Scientist: The target is lysozyme: MMRISEKGITLIKEFEGCSLTAYPDPGTGGDPWTIGYGWTHSVDGKPVKPGMMIDEATAERLLNTGLVGYENDVSRLVKVKLTQGQFDALVSFAYNLGARTLSSSTLLRKLNAGDYAGAADEFLRWNKAGGKVLNGLTRRREAERALFLS

The starting design is a 67-residue minibinder: MTKEELRKEYKKIFEEVIKELKEKGIDSKPFEEFSKTEPDPNLNLSKMLSNFPKAAEKYAELEKKLQ

The predicted pose of the binder on its target:
């Protein structure tokens, strides 16, 4: 079973950023509450809730725990052989955009058809939030593509 | 741009989210309390802003100043 490398983890940390204080889902005004690098589950037996704070070491521990599900999703969805860099890039993509987004993407279809170069270029399409192109998302997609092609 | 200056810019973006929440009739109080904590500007806002086009526009403008 493939595991994300430290290079892939570093990329995710760079581009996700981190909140050491709990914040609400703005779309609901509340739950699910988020902390660390996008963590919404229990922290040491306590649910994420208003006022919760963690340190960076805890945020990293939670990230590593959370990555297992995404690693499994990428392995399940991809039907072709992957290099470590390709795997890392796909996990980063799924972590940021969701395994469902990857599952239905043209990126995955091209990849599973053996079109690795075409799949690499598909990363670049995913650079919007709130209907706006964000330079940070563009840079992230470019870094993921570069890792994929490395 | 200093970290303190970035926090001020993030606060402006959060104020826009709060405004959009109020316009949508969603309880903004939990997010107001989060904004008051002055979260570290290493937090990437793109996921948070998925449904907040005015706030996303402000964030895109900030990103351009950082380039």
């Amino acid at each position: 079973m493939m595991r994300i490398s430290e290079k892939g983890i570093t990329l995710i940390k760079e581009f996700e950023g981190c909140s050491l204080t709990a914040y609400p889902d703005p779309g609901t005004g509340g739950d699910p509450w988020t902390i660390g690098y996008g963590w919404t589950h229990s922290v040491d037996g306590k649910p994420v809730k208003p006022g919760m704070m963690i340190d960076e070491a805890t945020a990293e521990r939670l990230l590593n725990t959370g990555l297992v599900g995404y690693e499994n999703d990428v392995s399940r969805l991809v039907k072709v052989k992957l290099t470590q860099g390709q795997f890392d890039a796909l996990v980063s993509f799924a972590y940021n955009l969701g395994a469902r987004t990857l599952s239905s993407s043209t990126l995955l279809r091209k990849l599973n058809a053996g079109d690795y170069a075409g799949a690499a270029d598909e990363f670049l399409r995913w650079n919007k939030a709130g209907g706006k192109v964000l330079n940070g998302l563009t840079r992230r997609r470019e870094a993921e593509r570069a890792l994929f092609l490395s | 741009m200093t970290k303190e200056e970035l926090r001020k810019e993030y606060k402006k973006i959060f104020e826009e989210v709060i405004k959009e929440l109020k316009e949508k009739g969603i309880d903004s109080k939990p997010f107001e309390e989060f904004s008051k904590t002055e979260p570290d500007p290493n937090l990437n806002l793109s996921k948070m802003l998925s449904n907040f086009p005015k706030a996303a526009e402000k964030y895109a403008e900030l990103e351009k100043k950082l380039q």

Where do they meet?

Colleague: All the structures and outcomes here are computed predictions, and none is a measurement. The binder's first three helices gather around a target loop bearing Tyr23, Pro24 and Pro26. Binder Asn44 hydrogen-bonds to the backbone of target Phe15, and binder Lys47 forms a salt bridge with target Glu16. Helices 3 and 4 also meet the target stretch from Gly130 to Leu137.

Scientist: Could F52L cost the binder some of its grip on the target?

Colleague: No, the predicted grip stays about as before. Binder Phe52, in the loop after helix 3, rests against target Pro26, and leucine does too. A nonpolar side chain apparently serves here without being aromatic. The starting design remains the running best.

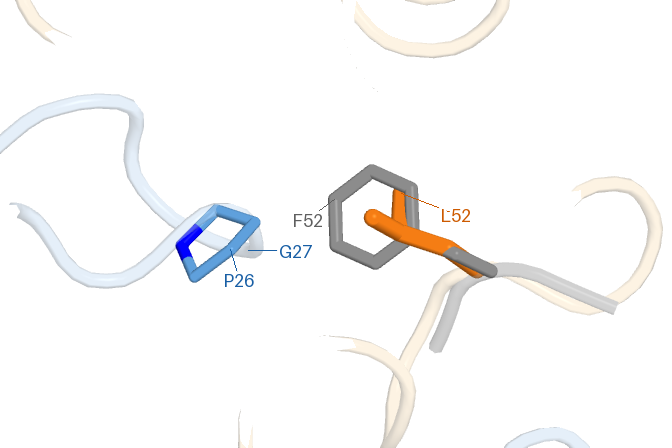
F52L beside target Pro26 and Gly27, with the old side chain gray, the new one orange and target residues blue. Each close-up shows one of several predicted models, with close polar atoms joined by dashes; only those that persist from model to model count as bonds in the text.

Scientist: Tell me plainly whether L43G + M48F helps or harms binding.

Colleague: It harms predicted binding badly. Binder loop residue Leu43 lies against target Ser19 and Tyr23, and Met48 in helix 3 against Tyr23 and Pro26. The variant has no reliable placement on the target. Glycine removes a side chain and phenylalanine adds rigid bulk, so either could spoil the fit around Tyr23.

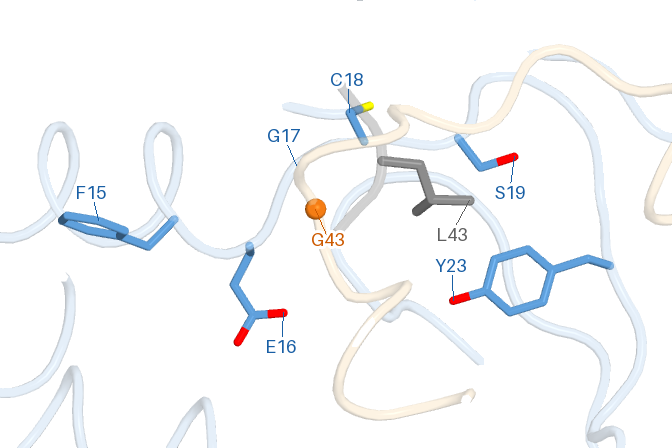
L43G, laid onto the earlier design's pose, near target Cys18, Ser19 and Tyr23.

Scientist: Does L21M + S46T make this binder stickier?

Colleague: Yes, much stickier in the model, and it becomes the running best. Met21 in binder helix 1 keeps leucine's contact with target Pro26. In helix 3, Ser46 touches target Leu137, whereas threonine also reaches Leu134, plausibly through its extra methyl group. Binder Val17 and Ile26 gain contacts with target Pro26 and Gly27, respectively. Both patches seem better filled, though neither substitution can take sole credit.

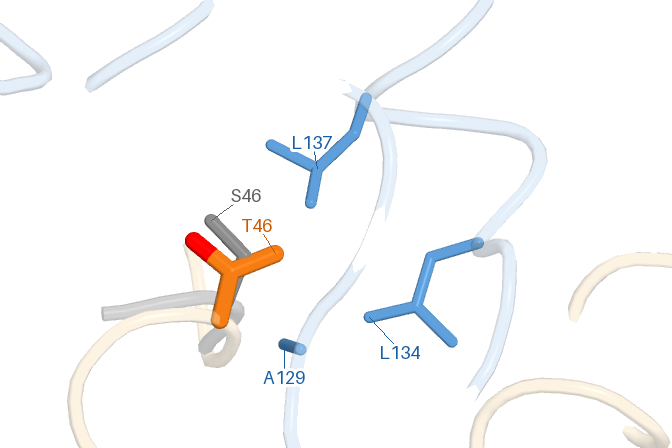
S46T with target Ala129, Leu134 and Leu137.

Scientist: Does F31N + L43N + A56K compromise binding relative to the running best?

Colleague: Yes, severely, according to the prediction. No dependable pose emerges. In the running best, Phe31 in helix 2 covers target Pro24 and Pro26, Leu43 meets target Tyr23, and Ala56 in helix 4 meets target Lys132. Asparagines are poor partners for those rings, and a lysine might repel Lys132, but their effects can't be separated.

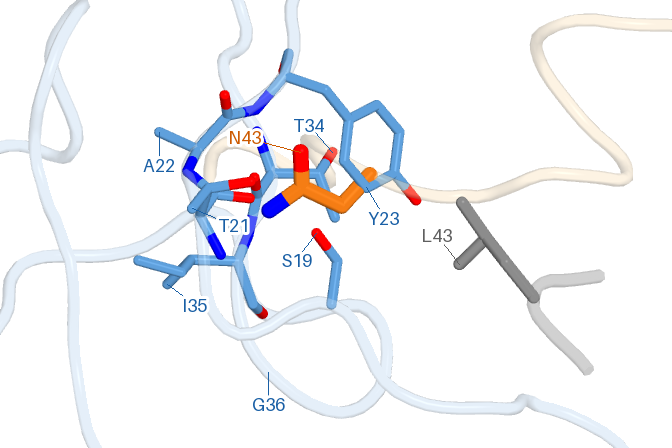
L43N, laid onto the earlier design's pose, near target Ser19, Ala22 and Tyr23.

Scientist: Rank M21I + I26L against the running best: which binds more strongly?

Colleague: The running best, by a wide predicted margin. Binder Ile21 still touches target Pro26. But binder loop residue Ile26 sits against target Gly27 and Thr28, which leucine only grazes. Side-chain shape may matter at either position, since both remain hydrophobic.

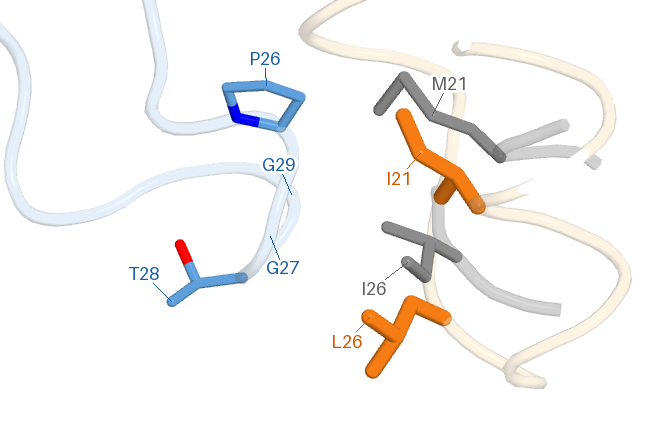
M21I + I26L with target Pro26, Gly27, Thr28 and Gly29.

Scientist: Could K8E loosen the binder's grip?

Colleague: No, the modelled grip is about the same. Position 8 in binder helix 1 makes no lasting target contact with either charge. Binder Ala56 loses touch with target Lys132, at no evident cost. The running best keeps its lysine.

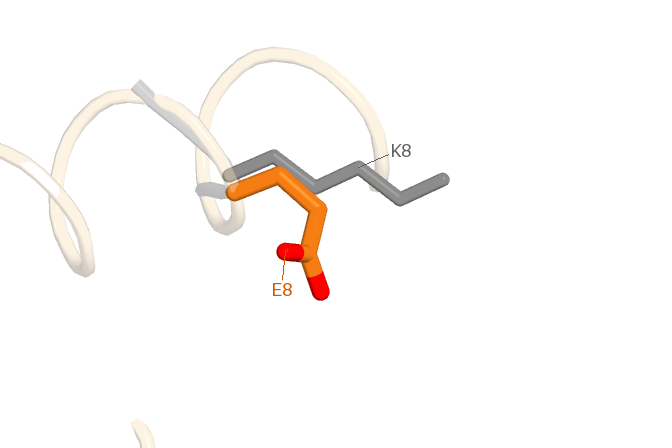
K8E, with no target residue close enough to draw.

Scientist: Plainly, does F31M help or harm?

Colleague: Neither, really, in the prediction. Methionine covers target Pro24 and Pro26 as binder Phe31 does, perhaps because it is long and flexible enough to follow the same surface. Phe31 stays.

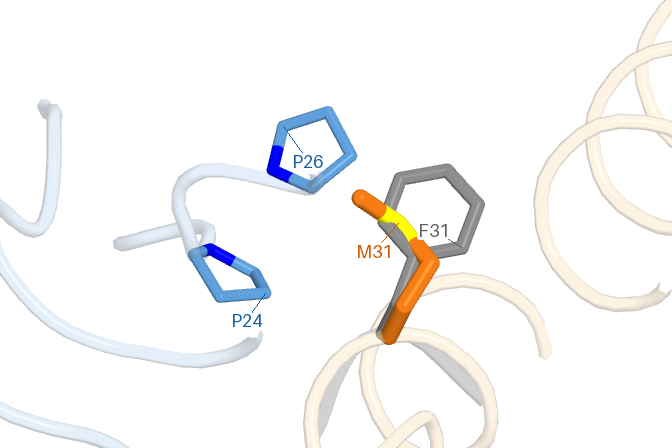
F31M against target Pro24 and Pro26.

Scientist: Is the binder stickier with I26Y + L49A?

Colleague: No, it's predicted to be far less sticky. Binder Tyr26 keeps isoleucine's contacts and adds a hydrogen bond to the backbone of target Gly27. Position 49 in helix 3 only brushes the target either way. Yet helix 4 loses packing against target Lys132 and Leu134. Leu49 may help brace that helix, though the tyrosine could also be responsible.

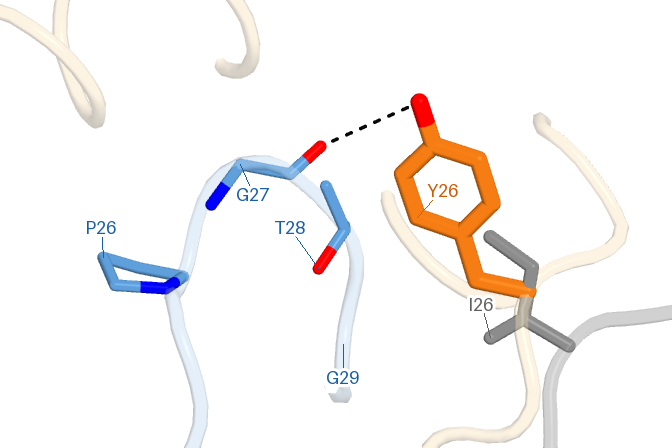
I26Y with target Pro26, Gly27, Thr28 and Gly29.

Scientist: Does M21A + P30A compromise binding?

Colleague: Yes, the predicted loss is large, with no convincing bound arrangement. Binder Met21 ordinarily reaches target Pro26, and Pro30 in helix 2 lies against target Pro24 and Trp33. Alanine at 21 is probably too short to fill methionine's space, but this pair alone can't assign blame.

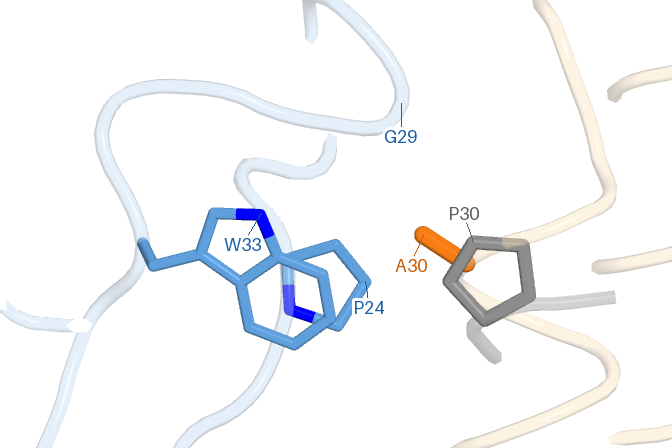
P30A near target Pro24, Gly29 and Trp33.

Scientist: Which binds more strongly, M21T or the running best?

Colleague: The running best is predicted to. Threonine loses steady contact with target Pro26, and binder Val17 and Ile26 also let go of that loop. New contacts from helix 2 don't compensate. This suggests position 21 needs nonpolar reach.

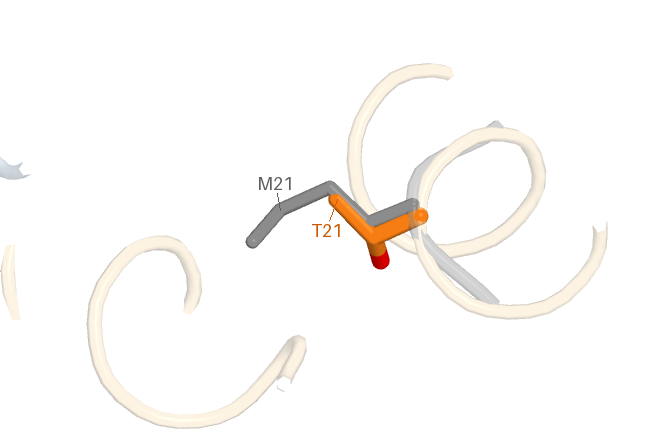
M21T, with the old binder laid onto the new pose and no target residue close enough to draw.

Scientist: Could M21N + N44D cost the binder some grip?

Colleague: Yes, the computed grip loosens greatly. Binder Asn21 trades methionine's packing for a hydrogen bond to the backbone of target Pro26. Binder loop residue Asn44 hydrogen-bonds with target Phe15 and Glu16, while aspartate scarcely reaches them. It lacks asparagine's side-chain donor and brings negative charge near Glu16, so both substitutions are plausible culprits.

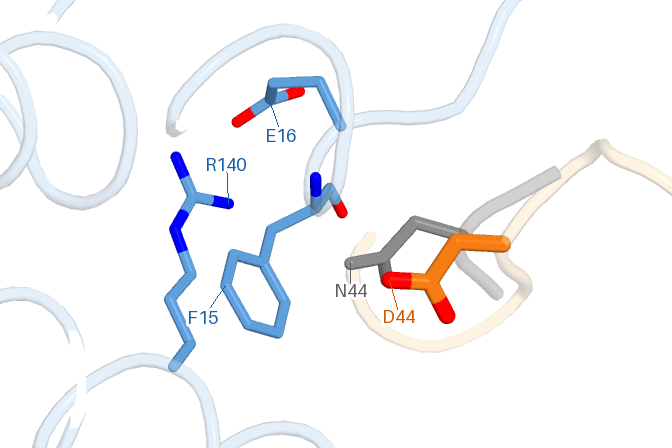
N44D with target Phe15, Glu16 and Arg140.

Scientist: Tell me whether F52Y helps or harms.

Colleague: It harms predicted binding. Binder Tyr52 retains phenylalanine's packing on target Pro26 and Gly27 and adds a hydrogen bond to the Pro26 backbone. However, binder Val17 and Ile26 lose contacts with those same residues. Since leucine is tolerated here earlier, I infer that accommodating the hydroxyl disturbs the surrounding fit.

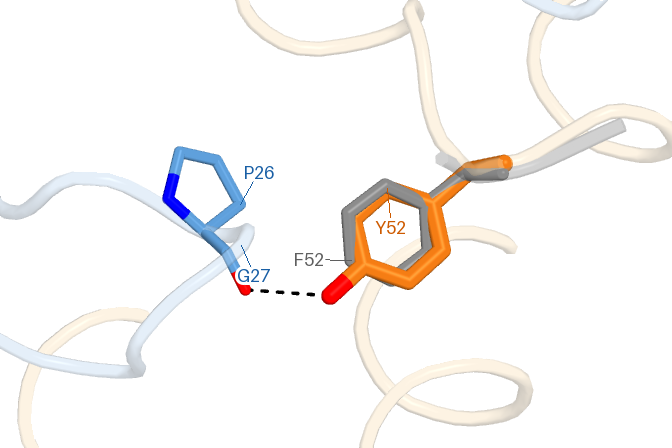
F52Y beside target Pro26 and Gly27.

Scientist: Does E63P make the binder stickier?

Colleague: Yes, stickier by prediction, so this is the new running best. Glu63 in binder helix 4 touches target Leu134 and Asn135 and hydrogen-bonds to the backbone of Asn135 and Gly136. Proline gives all that up. Elsewhere, binder Asp40 gains contact with target Ser19, and Asp40 and Asn42 hydrogen-bond to the backbone of target Leu20 and Cys18, respectively. Those gains may explain the result, though how a distant proline produces them is unclear.

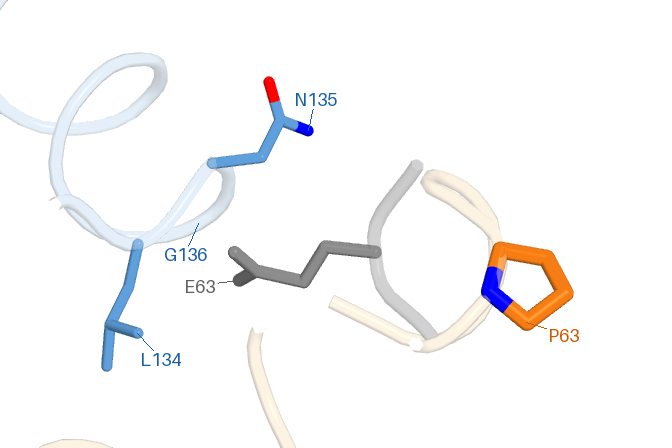
E63P with target Leu134, Asn135 and Gly136.

Scientist: Does P30A + N51K + P63E compromise binding relative to that running best?

Colleague: No, it's a predicted improvement, and all three substitutions carry forward. Binder Ala30 keeps proline's contacts with target Pro24 and Trp33. Loop residue Lys51 just skims target Gly27, where asparagine has no steady contact. Restored Glu63 regains its packing and hydrogen bonds, while binder Lys64 and Gln67 release target Asn135. The Asp40 and Asn42 bonds persist, so they don't require Pro63. Credit can't be divided, but alanine at 30 is tolerable here, which points toward M21A in the earlier pairing.

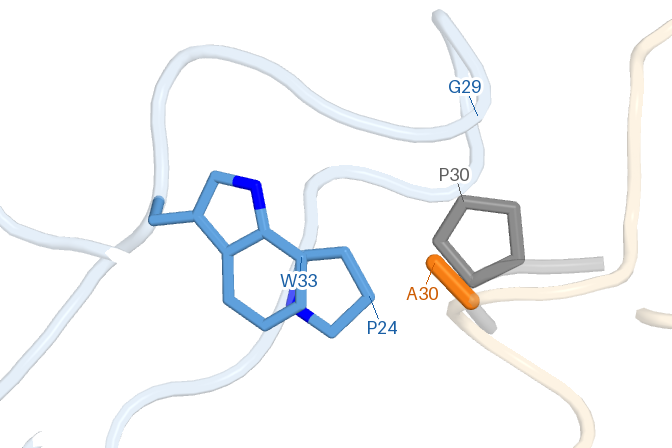
P30A with target Pro24, Gly29 and Trp33.

Scientist: Rank F14L + P39V against the running best.

Colleague: The running best binds more strongly in the model. Neither position 14 in binder helix 1 nor loop position 39 holds the target, before or after. Still, binder Asp40 and Asn42 lose their bonds to it. Phe14 or Pro39 may support that loop's shape from within the binder.

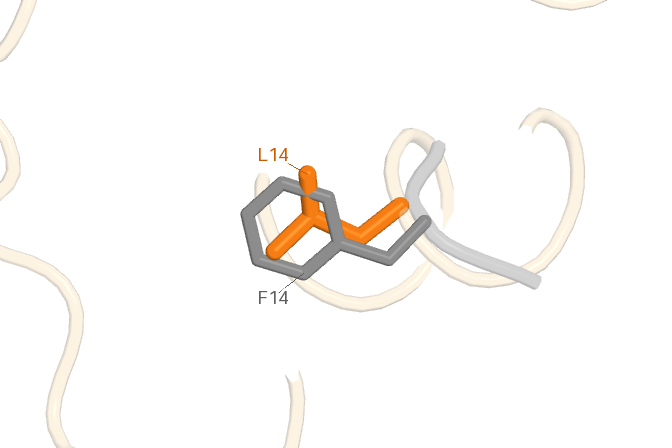
F14L, with no target residue close enough to draw.

Scientist: Could I18V + E38V weaken the grip?

Colleague: Yes, the predicted grip loosens sharply. Binder positions 18, in helix 1, and 38, in the loop, make no sustained target contact in either design, yet the same Asp40 and Asn42 bonds vanish. Altered internal packing or loop shape could be the cause.

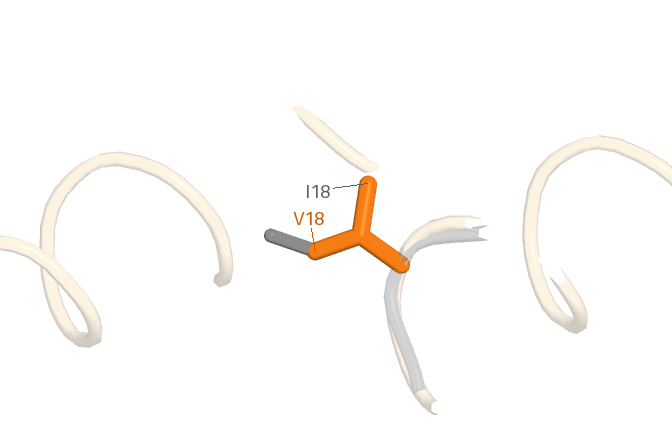
I18V, with no target residue close enough to draw.

Scientist: Does F14L + I18V + F31L help or harm?

Colleague: It's predicted to do considerable harm. Binder Leu31 keeps phenylalanine's contacts with target Pro24 and Pro26 and adds Gly29. Leu14 newly grazes Pro26, Val18 stays clear, and binder Asp40 disengages. Shrinking three hydrophobic side chains may underfill the binder's core.

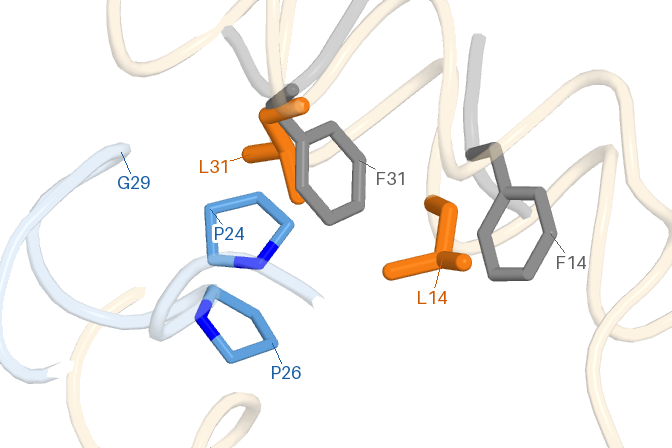
F14L and F31L with target Pro24, Pro26 and Gly29.

Scientist: Does F31L alone make the binder stickier?

Colleague: No, far less sticky in the prediction. Here leucine has no stable contact with target Pro24 or Pro26, and binder Ile26 and Asp40 lose contacts too. With methionine tolerated earlier, hydrophobicity alone seems insufficient: shorter, branched leucine probably fits this space poorly.

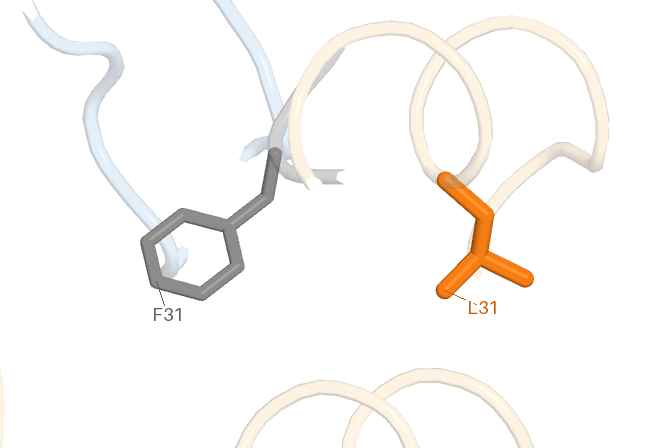
F31L, with the old binder laid onto the new pose and no target residue close enough to draw.

Scientist: Does K8E compromise binding in the present running best?

Colleague: Yes, the model has it suffering heavily. Neither lysine nor glutamate at binder position 8 engages the target, and the contacts offer no explanation. The same substitution is neutral earlier, so its effect may depend on the surrounding sequence or reflect uncertainty in the prediction.

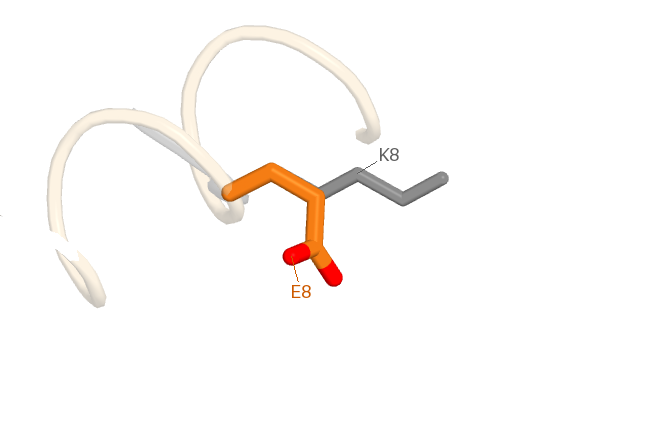
K8E, with the old binder laid onto the new pose and no target residue close enough to draw.

Scientist: Which design comes out best overall?

Colleague: The one from the P30A + N51K + P63E step: MTKEELRKEYKKIFEEVIKEMKEKGIDSKAFEEFSKTEPDPNLNLTKMLSKFPKAAEKYAELEKKLQ

It differs from the start by L21M + P30A + S46T + N51K and is predicted to bind far better, with a confidently modelled interface.

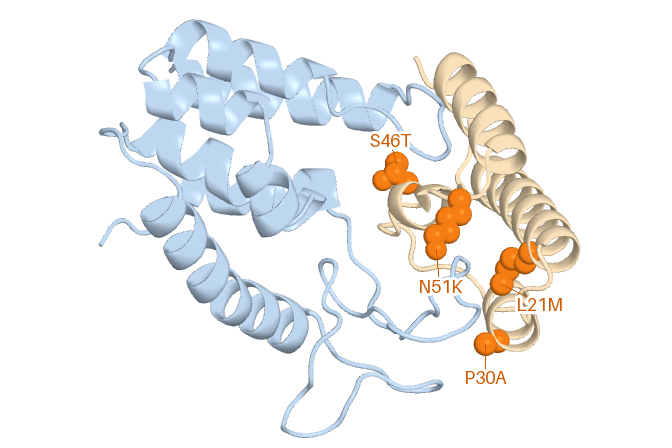
The whole final complex, with the target pale blue, the binder pale orange and side chains that differ from the start as orange spheres.

Scientist: So what does this target want from a binder?

Colleague: The predictions favor well-fitted nonpolar cover for target Tyr23, Pro24 and Pro26. That means methionine at binder 21, phenylalanine or methionine at 31, and phenylalanine or leucine at 52, supported by Val17, Ile26, Phe34, Leu43 and Met48.

They also favor a binder loop that hydrogen-bonds to the target backbone from Phe15 to Leu20, using Asp40, Asn42, Leu43 and Asn44, with binder Lys47 opposite target Glu16. On the other flank, binder Thr46 and Tyr59 cover target Leu134, and binder Glu57 pairs with target Lys132. Binder Glu63 contributes hydrogen bonds but appears replaceable.

They argue against short or polar residues at binder 21, leucine at 31 and tyrosine at 52: an added hydrogen bond to the target's Pro26 loop is no assurance of a gain. They also counsel caution with binder Lys8, Phe14, Ile18, Glu38 and Pro39, although only Lys8 is tested alone, since predicted binding can suffer from substitutions that never touch the target.